# Substitutions in a minibinder against a Thermomonosporaceae metalloprotease

The target is a metalloprotease from Thermomonosporaceae.

Target sequence: MRVAVTRSGGFAGLVRRAEVDSADHPAVAGLIDDVSLDEIPQHRPQPDRYVYEIQIGDRSAQVGEADLHGPLRELVDHVMTHGS

Starting binder: SLSPEKQRRLKRELEDIVREDEENGLSAAEYKEKAIRAIRKVLGEEKEVSIKAPSGPGKEAIITISRISEGEAFSVAQVFFDVFRGPFYVRVNN

All structures and changes in binding described here are computed, not measured.

## Helical contacts and the loop at binder positions 53 and 54

The first variant has glutamine in place of Glu22, which grazes target Arg16, and proline in place of Ala53, which rests against target Phe11 and Asp48. When introduced into the starting binder, these substitutions are predicted to impair binding. Pro53 keeps the packing but loses a backbone hydrogen bond to target Asp48, plausibly because proline lacks an amide hydrogen. Either substitution could be responsible.

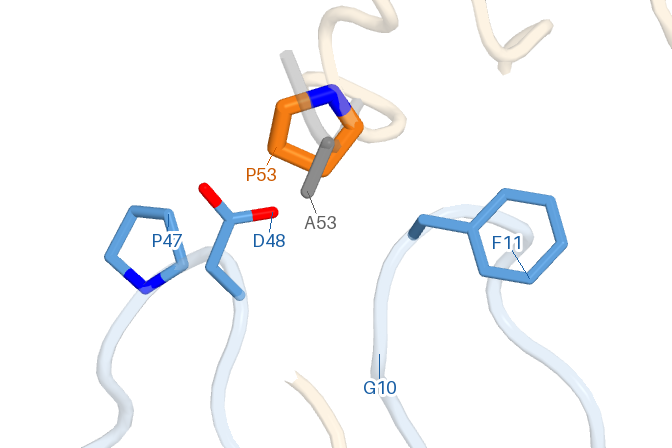
Proline (orange) in place of binder Ala53 (gray), with target Phe11, Pro47 and Asp48 (blue). Here and below, any dashes link polar atoms that lie close in one sampled model; the description keeps to bonds found in a majority of the models.

Next come glutamine in place of Ala28, which contacts target Arg49, Tyr50 and Glu65, and aspartate in place of Phe84, which meets target Phe11, Ala12 and Leu14. This form is predicted to grip far less tightly. No reliable complex emerges; crowding by glutamine or burial of a charge could explain the loss.

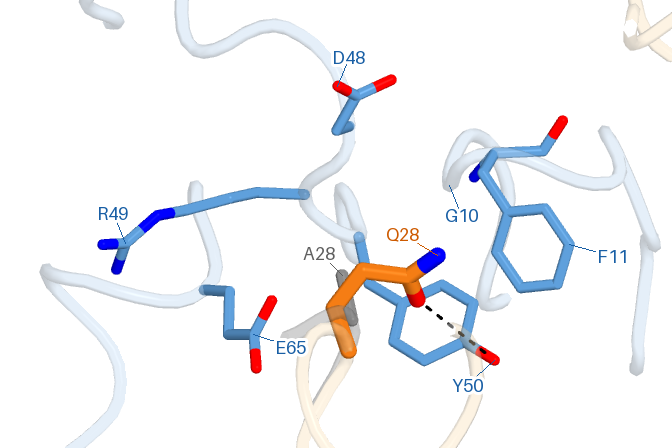
Glutamine in place of binder Ala28, with target Arg49, Tyr50 and Glu65.

Leucine in place of Ala35 and glutamine in place of Ala53 enlarge two binder residues that touch target Phe11. Adding them should make binding much weaker. The binder cannot be placed with confidence, perhaps because the aromatic ring no longer has room.

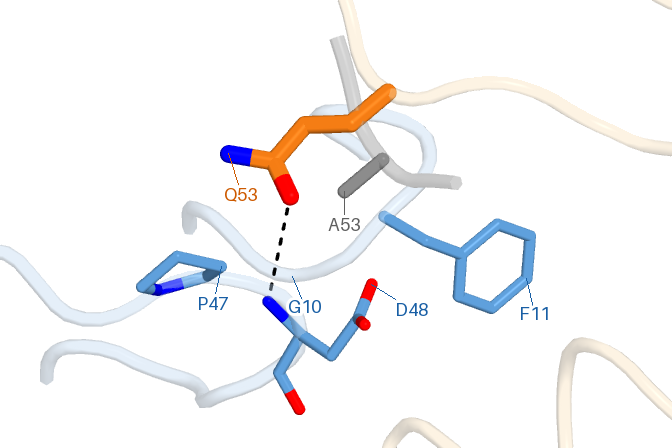
Glutamine in place of binder Ala53, with target Phe11, Pro47 and Asp48.

The same neighbors of target Phe11 change again, with lysine in place of Ala35 and leucine in place of Ala53. In this binder, the pair greatly impairs predicted binding. The geometry is uncertain, but extra bulk, or a charge in nonpolar surroundings, may be the cause.

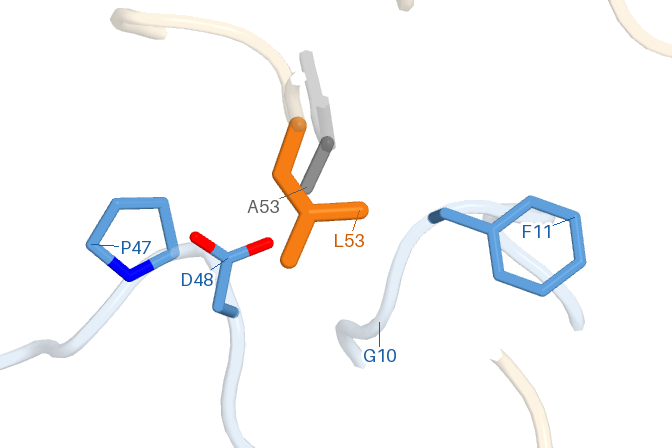
Leucine in place of binder Ala53, overlaid on the earlier design's pose, with target Phe11 and Asp48.

Another variant carries glutamate in place of Asp21, which forms salt bridges with target Arg7 and Arg16, and methionine in place of Pro54, which touches target Phe11. This form is expected to hold the target far more loosely. It yields no dependable structure. The longer acid may fit poorly, or the loop may slacken without proline.

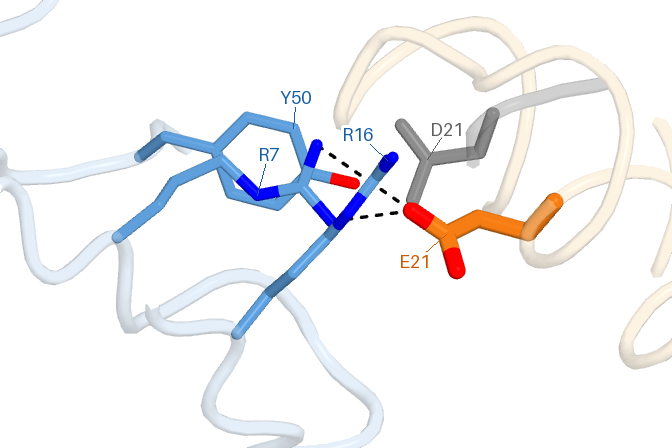
Glutamate in place of binder Asp21, with target Arg7, Arg16 and Tyr50.

## Around the target's Phe11 loop and arginines

Valine in place of Gly86 adds a side chain where the binder has no consistent target contact. Adding it should make binding tighter, and this variant becomes the running best. Val86 and binder Tyr31 now meet target Leu14, while neighboring contacts rearrange around target Ala12. Covering the nonpolar leucine probably supplies the gain.

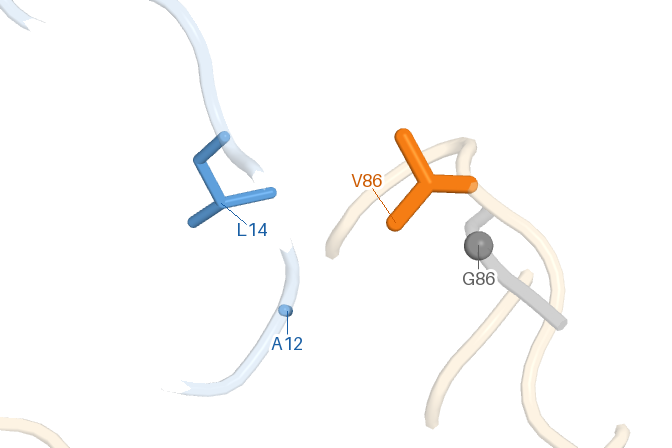
Valine in place of binder Gly86, with target Ala12 and Leu14.

Histidine in place of Asp21, the partner of target Arg7 and Arg16, comes with aspartate in place of Pro54, which now rests on target Ala12. Introduced into the running best, they are predicted to impair binding severely. No trustworthy arrangement results. Mostly neutral histidine is unlikely to sustain the salt bridges, and losing proline may also matter.

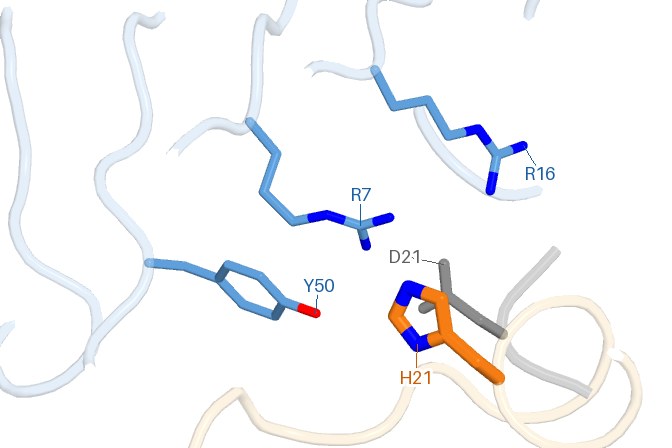
Histidine in place of binder Asp21, with target Arg7, Arg16 and Tyr50.

Alanine in place of Ser27, which brushes target Tyr50 and Glu65, accompanies proline in place of Ala53, here against target Phe11, Pro47 and Asp48. This form is predicted to grip more tightly, and both substitutions are carried forward. Pro53 packs only against target Phe11, while binder Pro54 reaches target Gly13 and binder Glu22 gains a backbone hydrogen bond to target Arg16. Consecutive prolines may stiffen the loop usefully. However, Pro53 also appears in the weaker first variant, so the gain may depend on Ala27 or Val86.

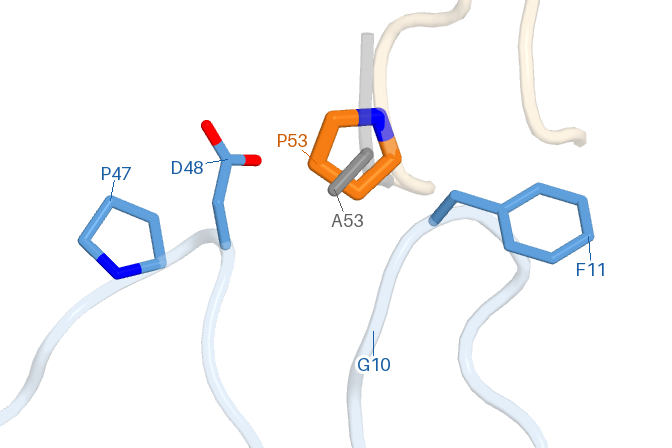
Proline in place of binder Ala53, with target Phe11, Pro47 and Asp48.

Valine in place of Pro53, against target Phe11, is then tested alone. Adding it should make binding much weaker. Valine also reaches target Pro47 and Asp48, but the contacts just gained by binder Glu22 and Pro54 vanish. Loop shape appears to matter more here than extra packing.

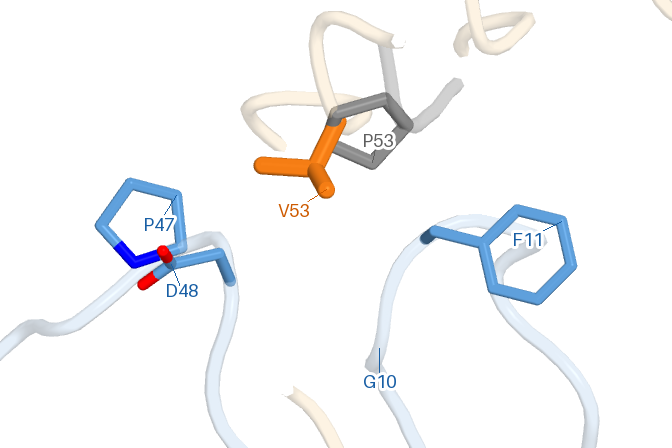
Valine in place of binder Pro53, with target Phe11, Pro47 and Asp48.

Glutamate in place of Asp21, which bridges target Arg7 and Arg16, returns with isoleucine in place of Ala61, which skims target Phe11 and Ala12. Together they sharply impair predicted binding. The salt bridges survive and Ile61 meets target Ala12, but binder Pro54 loses that alanine and binder Phe84 loses target Leu14. Either larger side chain may push the partners out of register.

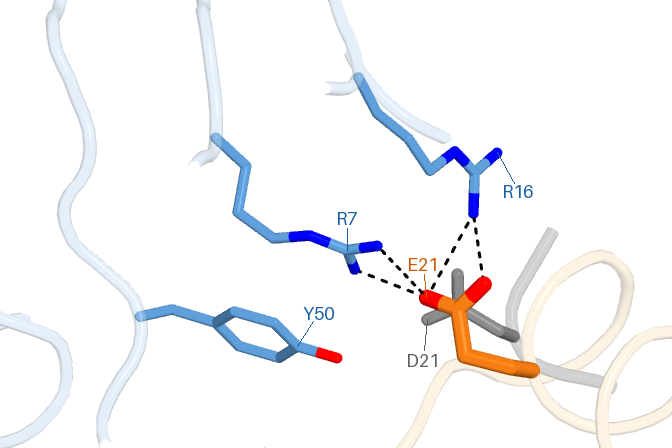
Glutamate in place of binder Asp21, with target Arg7, Arg16 and Tyr50.

The next variant has threonine in place of Ala28, beside target Arg49, Tyr50 and Glu65, and asparagine in place of Pro54, against target Ala12 and Gly13. Its modelled grip is far weaker, with no well-defined complex. Branched threonine may not fit, or the loop may become too flexible.

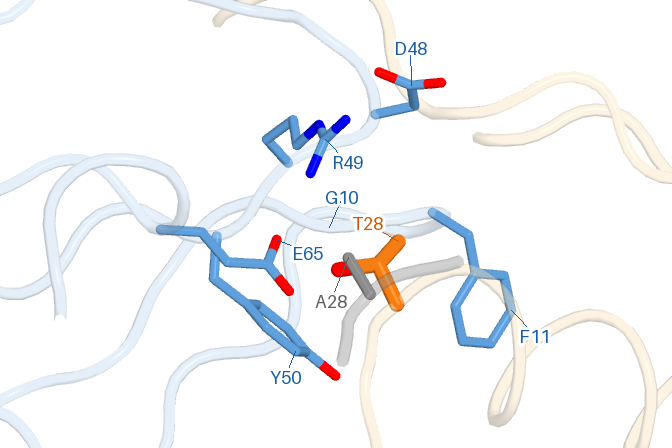
Threonine in place of binder Ala28, with target Arg49, Tyr50 and Glu65.

## The end of the binder's first helix and the pocket for target Phe11

Serine in place of Asn24 and asparagine in place of Gly25 alter the end of the binder's first helix, where neither original residue steadily touches the target. Adding them should make binding tighter, and both join the running best. Asn25 hydrogen-bonds to target Arg7, Tyr52 and Asp77 and lies against Met80, although binder Glu22 loses its backbone bond. Ser24 only grazes target Thr81. An amide both donates and accepts hydrogen bonds, which probably suits this mixed polar patch, but neither substitution is tested alone.

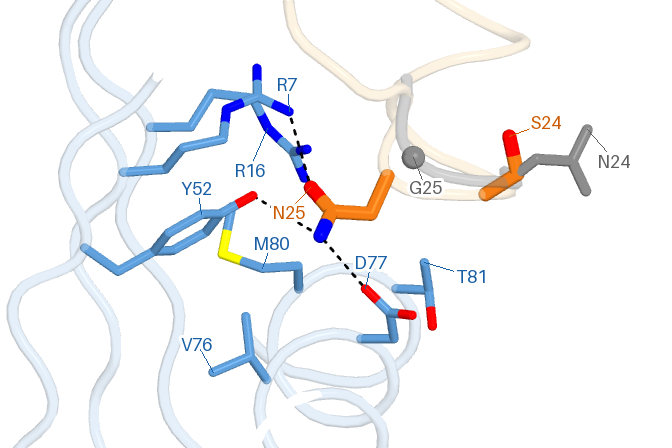
Serine and asparagine in place of binder Asn24 and Gly25, with target Arg7, Tyr52, Asp77, Met80 and Thr81.

Valine in place of Ile51 shortens a binder strand residue that touches target Phe11. When introduced, it has essentially no effect on predicted binding and is not kept. The contact persists, suggesting that the extra carbon is dispensable.

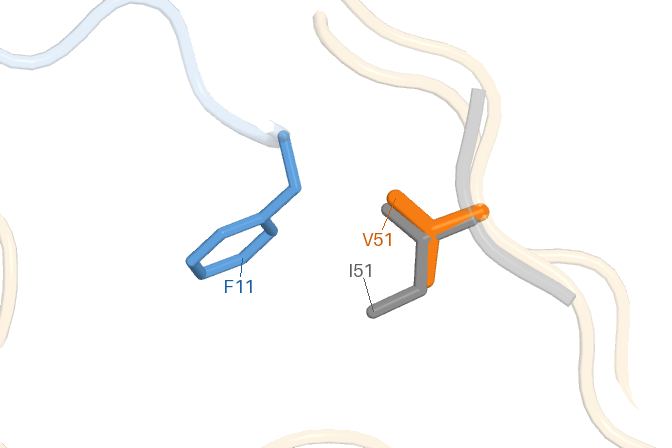
Valine in place of binder Ile51, with target Phe11.

Leucine in place of Asn25, which bonds to target Arg7, Tyr52 and Asp77, is combined with threonine in place of Ala28, against target Arg49 and Tyr50. This form is expected to grip far less tightly, and its placement is unresolved. Leucine's side chain cannot hydrogen-bond, and threonine may crowd its site; either could account for the loss.

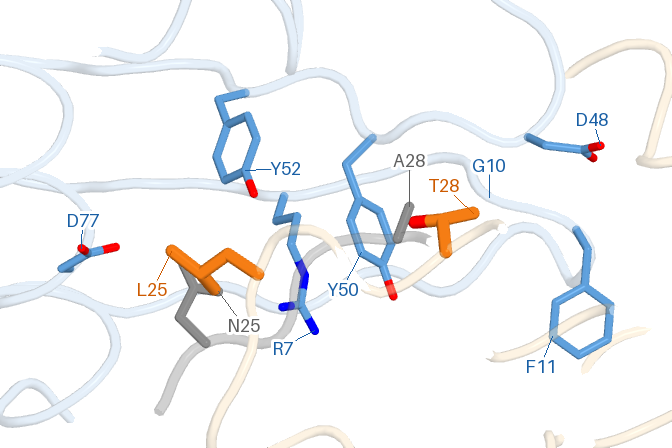
Leucine and threonine in place of binder Asn25 and Ala28, with target Arg7, Tyr50, Tyr52 and Asp77.

Glutamate in place of Ala27, in light contact with target Tyr50 and Glu65, comes with tryptophan in place of Lys32, which flanks target Phe11. Adding them should make binding weaker. Glu27 forms a salt bridge with target Arg73 but sits near the like charge of target Glu65. Trp32 touches target Phe11, while binder Tyr31 and Ala35 lose it. Repulsion or a distorted pocket may outweigh the new bridge.

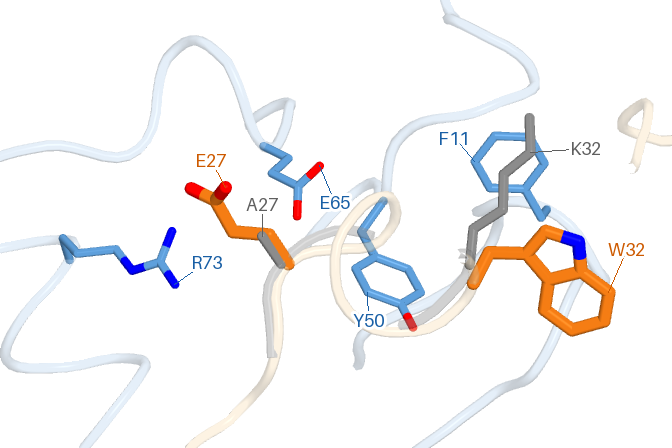
Glutamate and tryptophan in place of binder Ala27 and Lys32, with target Phe11, Glu65 and Arg73.

Lysine in place of Glu23 reverses the charge of a binder residue that only brushes target Thr81. In this binder, it leaves predicted binding about the same and is not retained. Lysine makes the same glancing contact, so charge probably matters little here.

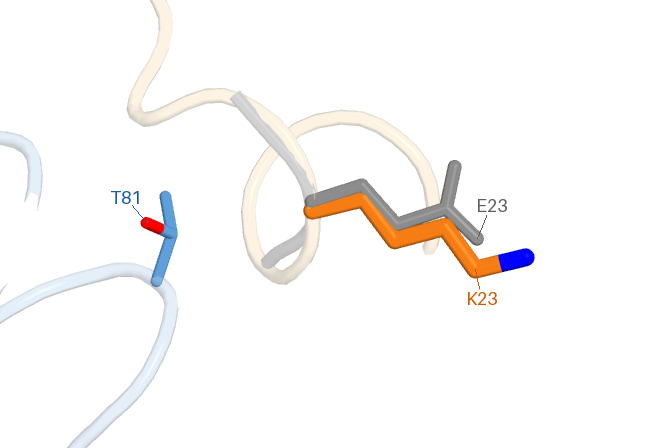
Lysine in place of binder Glu23, with target Thr81.

## The interface as a whole

The best design overall carries Ser24, Asn25, Ala27, Pro53 and Val86. It is predicted to bind far better than the starting binder, with a confidently modelled interface.

Final binder: SLSPEKQRRLKRELEDIVREDEESNLAAAEYKEKAIRAIRKVLGEEKEVSIKPPSGPGKEAIITISRISEGEAFSVAQVFFDVFRVPFYVRVNN

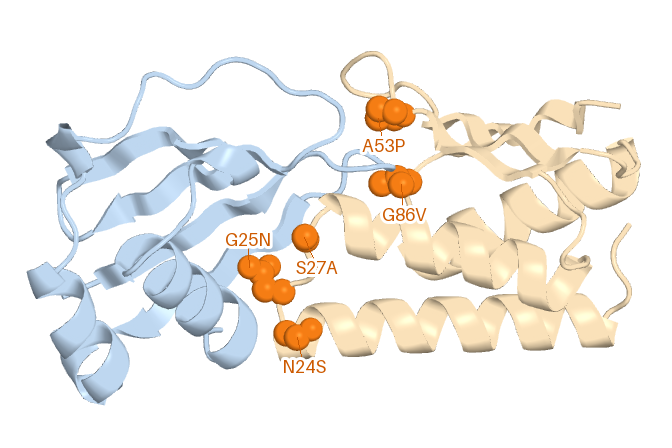
The final complex, with the target pale blue, the binder pale orange and side chains that differ from the start as orange spheres.

The predictions favor a close-fitting pocket for target Phe11, lined by binder Tyr31, Lys32, Ala35, Ile51, Pro53, Phe84 and Phe88, with valine equally acceptable at position 51. Beside it, they favor a rigid Pro54 against target Ala12 and Gly13, and a nonpolar Val86 against target Leu14.

The preferred polar contacts use short binder side chains: Asp21 for target Arg7 and Arg16, and Asn25 for target Arg7, Tyr52 and Asp77. Small Ala28 fits against target Arg49 and Tyr50 and makes a backbone hydrogen bond to target Glu65.

The clearest change to avoid is valine in place of Pro53. Paired substitutions argue, less specifically, against added bulk at binder positions 21, 28, 32, 35 and 61, acids at 27 or 84, and loss of Asn25 or Pro54. A new contact does not ensure tighter predicted binding when it disturbs the fit around the target's Phe11 loop.